Interviewer: The target is a phosphoesterase from Oscillospiraceae, and the site spans a helical stretch, neighbouring strands and loops. The binder is an antibody Fv, numbered sequentially along each chain.

Target: MRIVVISDTHGNSYALESVIMRNTDADWIIHLGDGERELDNFILSHQRMAPKIIHVAGNCDFDSLSDDYFVLPLIGHKLLATHGHLYGVGCSLDKLKALAAANECDIILFGHTHERYQSFEDGFYIMNPGSASIPRDGAKPSFGHIDITPEGDVVTNIVNV

Starting design: VH: EVQLLESGGGLVQPGGSLRLSCAASGFTFSTYAMSWVRQAPGKGLEWVSSILIDPDDTYYADSVKGRFTISRDNSKNTLYLQMNSLRAEDTAVYYCARMNYLSYILGFAMDVWGQGTTVTVSS VL: QAVLTQPASLSASPGASASLTCTLRSGINVVFYQIYWYQQKPGSPPQYLLRYLTDSLKQQGSGVPSRFSGSKDASANAGILLISGLQSEDEADYYCMIWDDNLYVFGGGTKLTVL

A model of the two together, with the target as the first chain:
């Protein structure tokens, strides 16, 4: 099982399209927020992809109908996805970990900071894929993979756009 | 008001042909995917065919593939189903349905349905 | 083997709850599929009710009362439509549907009788 994770595209429709079209065989494509306008436009022109795509509202997604987080069950795992702006991710991951524990999730995805993050801590697999458009960590624009092996192992990678 | 109106149903002999039409109004037809769904007398719903906003993106149930052709004319806000080589088992009420996607939720719901048009295939 | 299996009929009393099941065949795990639900009253076309993937990924159709809700029973490999506070107008046929690779598959339908 492969999950592709993109975040903080901030109007960069070329980066969004490039990542999705390189990964059309993914089981899920998750957008972590601050890109709803270009994501909606992409879906309108690629409607067969719509069933694979999930997103949350970021702080720049005005008047969004999307929730601030969702839970996605996987084989032997549960995934929490959020933009993170309502959970203080610029200061600490404690609120995210509490939310994940309350929802029995062991995988946590967040965005907002435009900074790559990848860790296994406190029993959680945690990833921020960075910004696909305007990173703030001195790295190149990026996105993420989550692979669940047949044995149930979680493998995360951050890949340049 | 969003409306779909099917027409073109009737009585036809096995091996014959019919063309169904679905006139759409009250929404921007060219931005929606569309489907045909049929219901045989006293039976359940059976998906027949779908067409996306790209008219070349078409999908068919195995039971009709090669015999039926879905098409659309966005300038006339009309969906079509060309039915060839008709069989007795094609006898049904044929509904057209609008497929609505929501940007925050997966996939397409068939959120608006027409009243249906009856096709009877009988010798 | 049918992809989606629904019981042919179900009866419940006014004011009670009805739980309608939609069982996926072996080899298809309900956890990973969005379940769509439609209502059809006699002599009328179907109407979209709701879709459900998870509690955080679901959508109610326009004008559909909140007493209609979706869920899943993973151990039974089934989608569930719950109708609470049953009213006489809820007497109808109910169909589940899944999407798989741009192909739609309907269940056989359940006739709900409100007695």
């Amino acid at each position: 099982m492969r999950i592709v994770v993109i975040s903080d595209t901030h109007g960069n429709s070329y980066a969004l399209e490039s990542v999705i079209m390189r990964n059309t065989d993914a089981d899920w494509i998750i957008h972590l927020g601050d890109g709803e306008r270009e994501l909606d436009n992409f879906i309108l022109s690629h409607q067969r992809m719509a069933p694979k795509i999930i997103h949350v509202a970021g702080n720049c997604d005005f008047d969004s109908l999307s929730d601030d987080y969702f839970v996605l069950p996987l084989i032997g795992h549960k995934l929490l996805a959020t933009h993170g702006h309502l959970y203080g991710v610029g200061c600490s991951l404690d609120k995210l970990k509490a939310l994940a524990a309350a929802n029995e999730c062991d995988i946590i995805l967040f965005g907002h900071t435009h900074e790559r993050y990848q860790s296994f801590e406190d029993g959680f697999y945690i990833m921020n894929p960075g910004s696909a458009s305007i990173p703030r960590d001195g790295a190149k624009p990026s996105f993420g993979h989550i692979d669940i092996t047949p044995e149930g192992d979680v493998v995360t990678n951050i890949v340049n756009v | 008001e969003v409306q779909l109106l099917e027409s073109g149903g009737g009585l036809v002999q096995p091996g014959g042909s019919l063309r169904l039409s679905c006139a759409a109004s009250g929404f921007t037809f060219s931005t929606y995917a569309m489907s045909w769904v049929r219901q045989a007398p006293g039976k359940g719903l059976e998906w027949v065919s779908s067409i996306l906003i790209d008219p070349d993106d078409t999908y068919y149930a195995d039971s009709v593939k090669g015999r039926f052709t879905i098409s659309r004319d966005n300038s006339k806000n009309t969906l079509y189903l060309q039915m060839n080589s008709l069989r007795a088992e094609d006898t049904a009420v044929y509904y057209c349905a609008r497929m609505n996607y929501l940007s925050y939720i997966l996939g397409f719901a068939m959120d608006v349905w027409g009243q249906g048009t009856t096709v009877t295939v009988s010798s | 083997q049918a992809v989606l299996t629904q019981p042919a009929s179900l009866s419940a009393s006014p004011g009670a709850s009805a739980s309608l099941t939609c069982t996926l065949r072996s080899g298809i795990n309900v956890v990973f599929y969005q379940i769509y639900w439609y209502q059809q009253k006699p002599g009328s076309p179907p109407q979209y009710l709701l879709r459900y993937l998870t509690d955080s990924l679901k959508q109610q159709g326009s004008g559909v009362p909140s007493r209609f809700s979706g869920s899943k029973d993973a151990s039974a490999n089934a989608g569930i439509l719950l109708i609470s506070g049953l009213q006489s107008e809820d007497e109808a046929d109910y169909y589940c549907m899944i999407w798989d690779d741009n192909l739609y598959v309907f269940g056989g339908g359940t006739k709900l009788t409100v007695l």

Designer: All structures and outcomes here are computed predictions, not measurements.

Interviewer: Heavy-chain L106, in CDR-H3, rests against target W28, P51, I53 and I54. Rate L106P: helps, hurts, or neutral?

Designer: It helps greatly in the prediction and becomes the running best. Proline keeps all but the I53 contact. Heavy-chain G107 gains a backbone hydrogen bond with target A50, while heavy-chain Y59 and Y101 bond to target R48 and D40, respectively. Proline's rigid ring may hold the loop in a shape that fits.

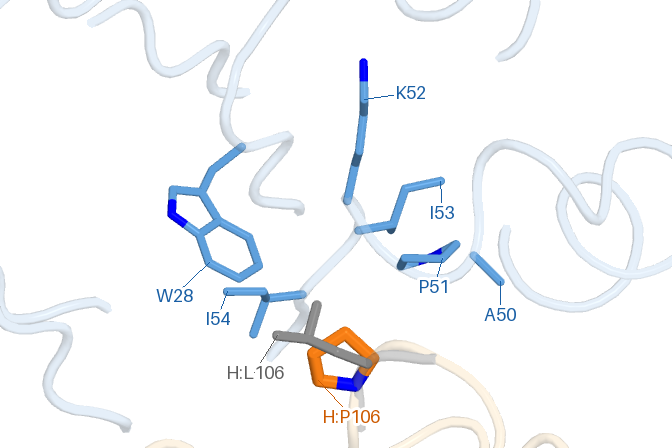
Heavy-chain L106P near target W28, P51 and I54, with the old side chain gray, the new one orange and target residues blue. Each close-up shows one of several predicted models, with close polar atoms joined by dashes; the text goes by what most predictions agree on, which may be fewer bonds.

Interviewer: Heavy-chain F108 lies against target Q47 and A50. How does F108K rate as a modification?

Designer: Very harmful, most likely. The lysine cannot be placed reliably. Presumably a flexible, charged chain is a poor replacement for an aromatic face against this helical surface.

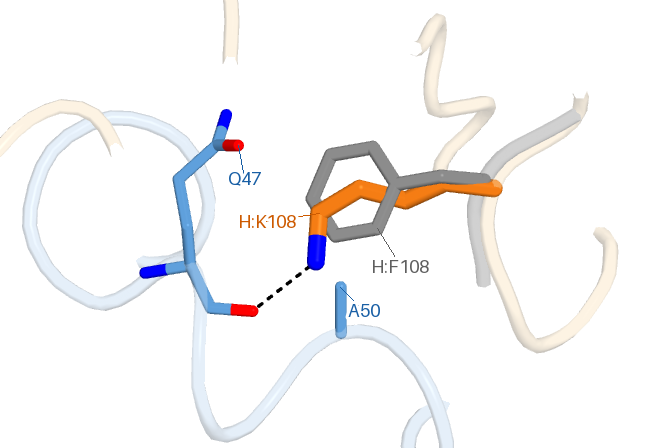
Heavy-chain F108K near target Q47 and A50.

Interviewer: Light-chain S56, in CDR-L2, touches target F70 and hydrogen-bonds to the V71 backbone. S56F: keep or toss?

Designer: Either; predicted binding is about the same, so serine stays. Phenylalanine loses the bond but contacts target Y69, F70 and V71, which may compensate.

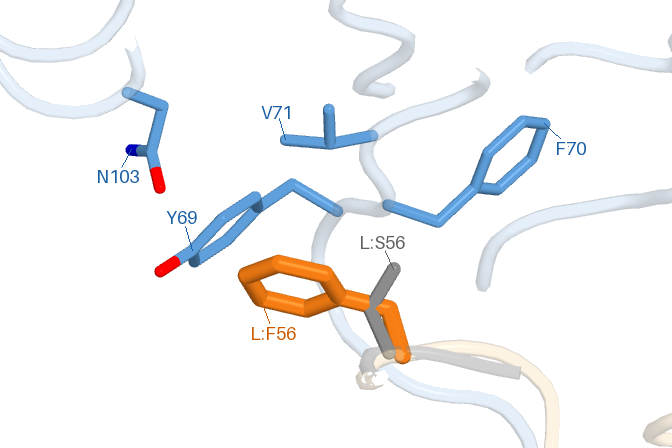
Light-chain S56F near target Y69, F70 and V71.

Interviewer: Light-chain N29, in CDR-L1, has no consistent target contact. How does N29M compare with the running best?

Designer: It probably matches it, and is not kept. Methionine reaches target I75, but light-chain V31 loses target P73, perhaps an even trade.

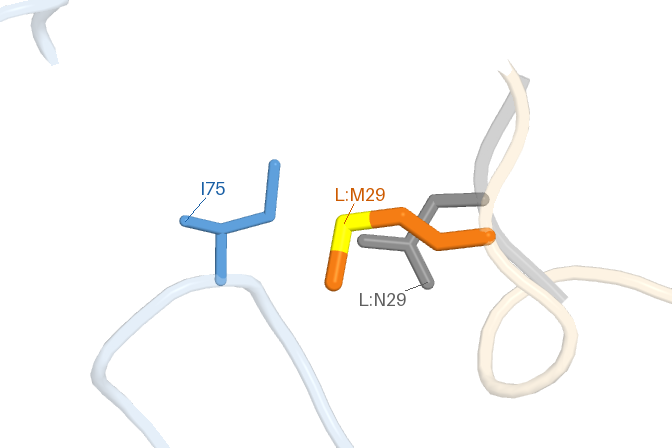
Light-chain N29M near target I75.

Interviewer: Heavy-chain G107 makes that backbone bond with target A50. Does G107W help, hurt, or do neither?

Designer: It is predicted to hurt badly. Tryptophan only grazes target A50 and P51, and the backbone bond disappears. Target D40 also switches partners, from heavy-chain Y101 to S103. The loop's close approach probably leaves no room for a bulky side chain.

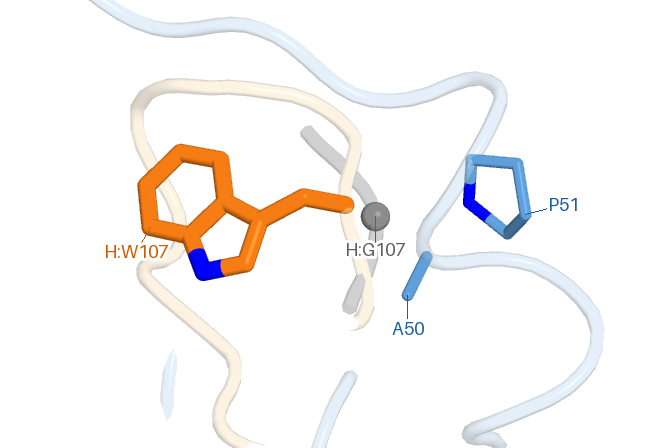
Heavy-chain G107W near target A50 and P51.

Interviewer: Heavy-chain I53, in CDR-H2, touches target L44 and Q47, and its backbone bonds to Q47. How do you rate I53P?

Designer: Neutral, most likely, so isoleucine stays. Proline retains only the packing against Q47. Heavy-chain L52 loses that target residue, and the heavy-chain Y59 and Y101 hydrogen bonds go too. A new backbone bond from heavy-chain T31 to target Q47 may offset this.

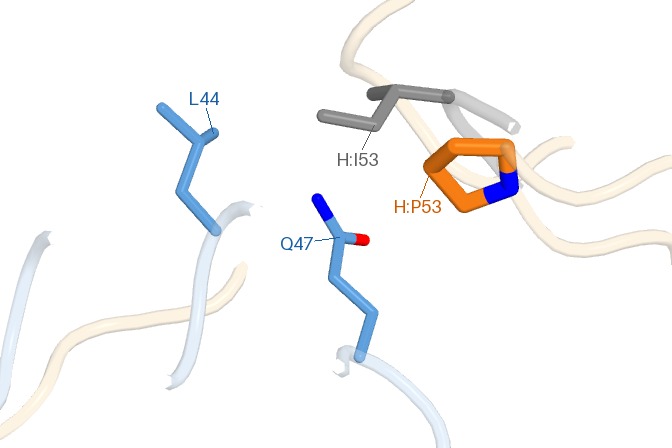
Heavy-chain I53P near target L44 and Q47.

Interviewer: Light-chain F32, in CDR-L1, sits against target M1, L74 and I75. F32W: keep or toss?

Designer: Toss; predicted binding worsens. Tryptophan touches the same residues. The heavy-chain Y59 and Y101 bonds vanish, but the previous mutant loses those without harm, so the contacts don't explain this result.

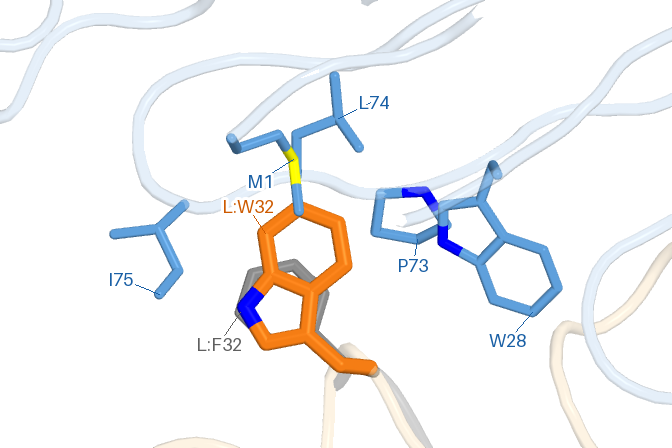
Light-chain F32W near target M1, L74 and I75.

Interviewer: Heavy-chain D57, in CDR-H2, forms a salt bridge with target R48. Evaluate D57I against the running best.

Designer: It probably underperforms. Isoleucine merely brushes target S45. Heavy-chain L52 loses target R48 and heavy-chain I53 loses target Q47, although heavy-chain Y101 gains packing against target D40 and L44. Removing the negative charge beside the arginine seems to loosen CDR-H2.

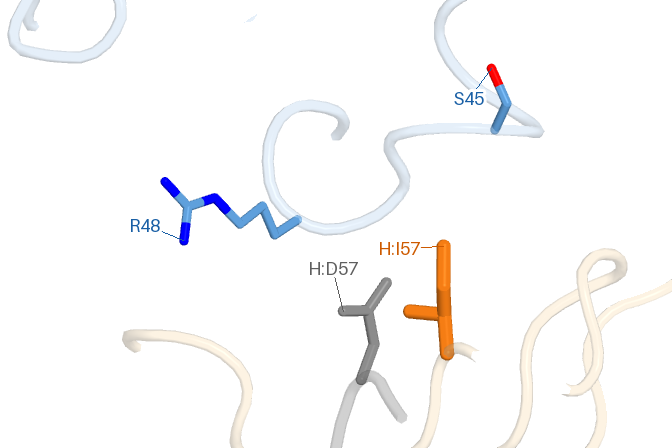
Heavy-chain D57I near target S45 and R48.

Interviewer: Light-chain W99, in CDR-L3, leans on target P51. Rate W99Q: helps, hurts, or neutral?

Designer: It helps in the prediction, and this mutant becomes the running best. Glutamine still touches P51, while light-chain N102 now contacts target R48 and bonds to its backbone. The smaller residue may let the loop settle closer. The heavy-chain Y59 and Y101 bonds are lost here too.

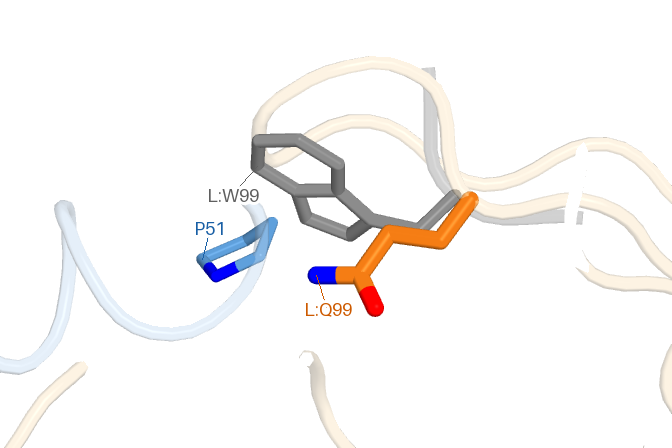
Light-chain W99Q near target P51.

Interviewer: Light-chain D101 only skims target R48, P51 and K52. How does D101E rate?

Designer: Neutral, most likely, so aspartate stays. Glutamate just grazes target P51. The same charge at the interface's edge plausibly changes little.

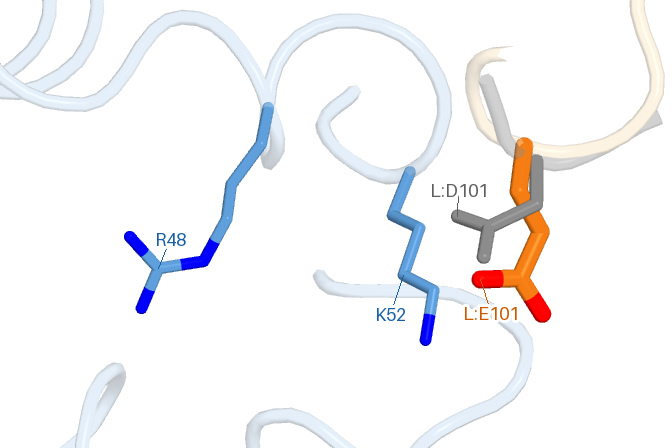
Light-chain D101E near target R48 and K52.

Interviewer: Heavy-chain P106 nestles against target W28, P51 and I54. P106G: keep or toss?

Designer: Toss; predicted binding worsens sharply. Glycine makes only faint contact with target A50, I53 and I54. Heavy-chain S103 trades its backbone bond to target H55 for side-chain bonds to H55 and D40. Leucine offers packing, proline packing and rigidity, and glycine neither, which may explain why proline leads.

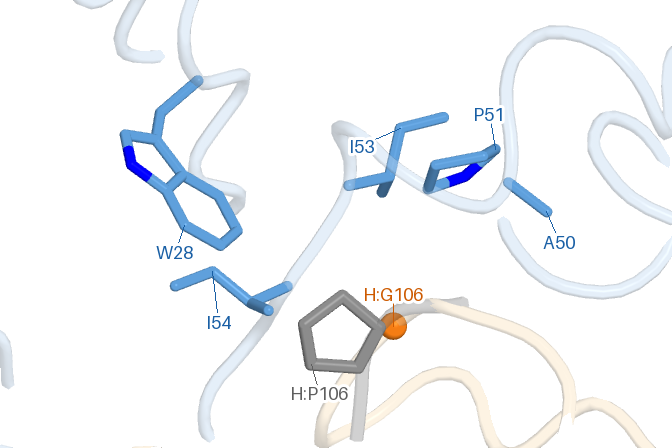
Heavy-chain P106G near target W28, P51 and I54.

Interviewer: Light-chain L53, in CDR-L2, touches target W28. How does L53F compare with the running best?

Designer: It probably matches it, so leucine stays. Phenylalanine adds target L72 and P73, while light-chain N102 loses its packing against target R48. The changes may cancel.

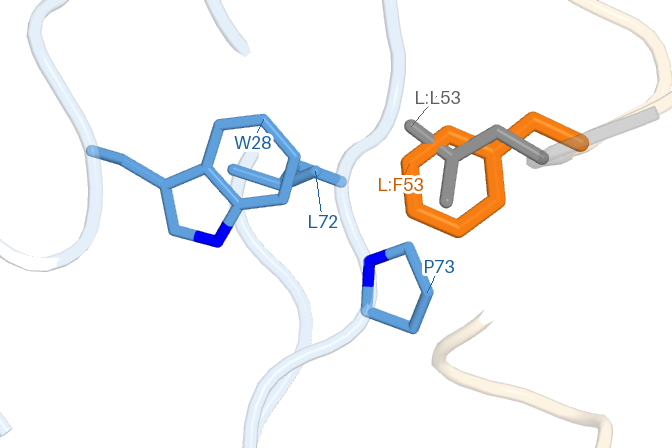
Light-chain L53F near target W28, L72 and P73.

Interviewer: Heavy-chain Y101, in CDR-H3, now rests on target I43 and A50. Does Y101F help, hurt, or do neither?

Designer: It is predicted to help and becomes the running best. Phenylalanine contacts target I43 and L44. Heavy-chain S103 now touches target L39, hydrogen-bonds to D40 and pairs backbone to backbone with H55. The tyrosine is no longer bonded to D40 before this substitution, so dropping its hydroxyl probably costs little and suits the nonpolar patch.

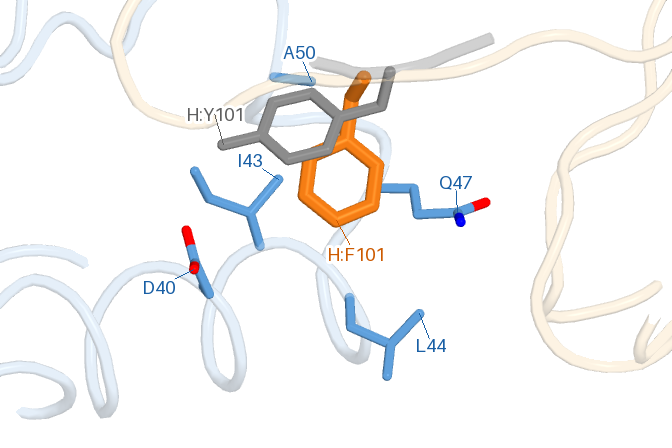
Heavy-chain Y101F near target D40, I43, L44 and A50.

Interviewer: Light-chain S56 still touches target F70 and bonds to the V71 backbone. How do you rate S56T?

Designer: Neutral, most likely, and serine stays. Threonine, which also carries a hydroxyl, preserves both interactions and reaches target Y69. As with phenylalanine, extra contact here appears to bring no net gain.

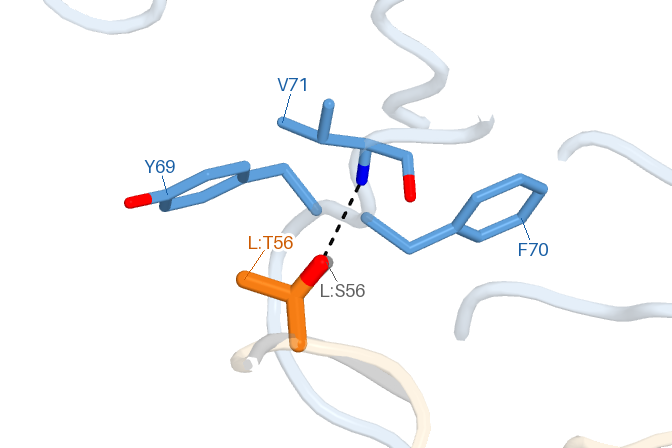
Light-chain S56T near target Y69, F70 and V71.

Interviewer: In the running best, heavy-chain D57 now only brushes target R48. D57E: keep or toss?

Designer: Either; predicted binding is essentially unaffected, so aspartate stays. The longer glutamate forms a salt bridge with R48. Given the isoleucine result, having an acidic residue nearby may matter more than the exact pairing.

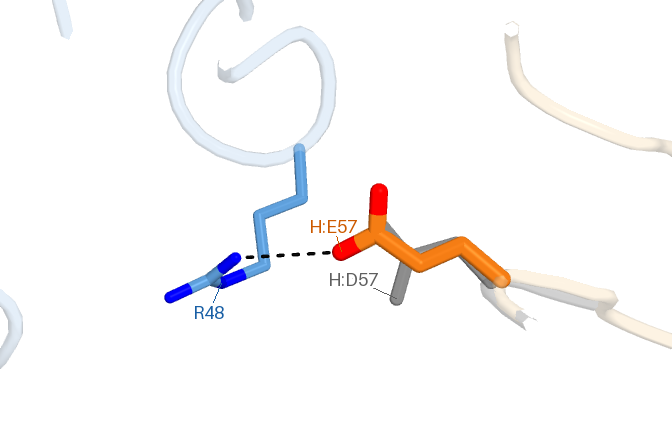
Heavy-chain D57E near target R48.

Interviewer: Which design is best overall?

Designer: The one combining heavy-chain L106P and Y101F with light-chain W99Q. It ranks far above the start, with a confidently predicted interface.

Final design: VH: EVQLLESGGGLVQPGGSLRLSCAASGFTFSTYAMSWVRQAPGKGLEWVSSILIDPDDTYYADSVKGRFTISRDNSKNTLYLQMNSLRAEDTAVYYCARMNFLSYIPGFAMDVWGQGTTVTVSS VL: QAVLTQPASLSASPGASASLTCTLRSGINVVFYQIYWYQQKPGSPPQYLLRYLTDSLKQQGSGVPSRFSGSKDASANAGILLISGLQSEDEADYYCMIQDDNLYVFGGGTKLTVL

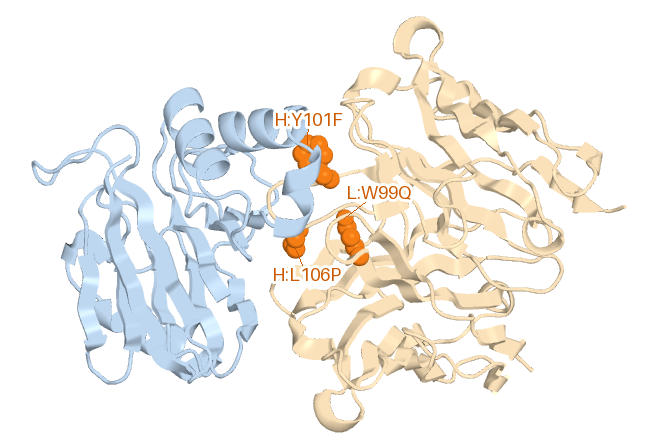
The whole final complex, with the target pale blue, the binder pale orange and side chains that differ from the start as orange spheres.

Interviewer: What does this target want from a binder?

Designer: In the heavy chain, the predictions favor a close-fitting CDR-H3: rigid P106 against target W28, P51 and I54, tiny G107 bonding to target A50, and aromatic F101 and F108 on the helical surface. Heavy-chain S103 supplies hydrogen bonds to target D40 and H55, and an acidic residue at heavy-chain 57 suits target R48.

In the light chain, they favor glutamine over tryptophan at 99, beside target P51, and phenylalanine at 32, against target P73, L74 and I75. CDR-L2 lines the target strand around F70 and V71. Light-chain 29, 53, 56 and 101 and heavy-chain 53 tolerate the substitutions tried, without benefit.

The predictions argue against glycine at heavy-chain 106, lysine at heavy-chain 108, isoleucine at heavy-chain 57, and tryptophan at heavy-chain 107 or light-chain 32.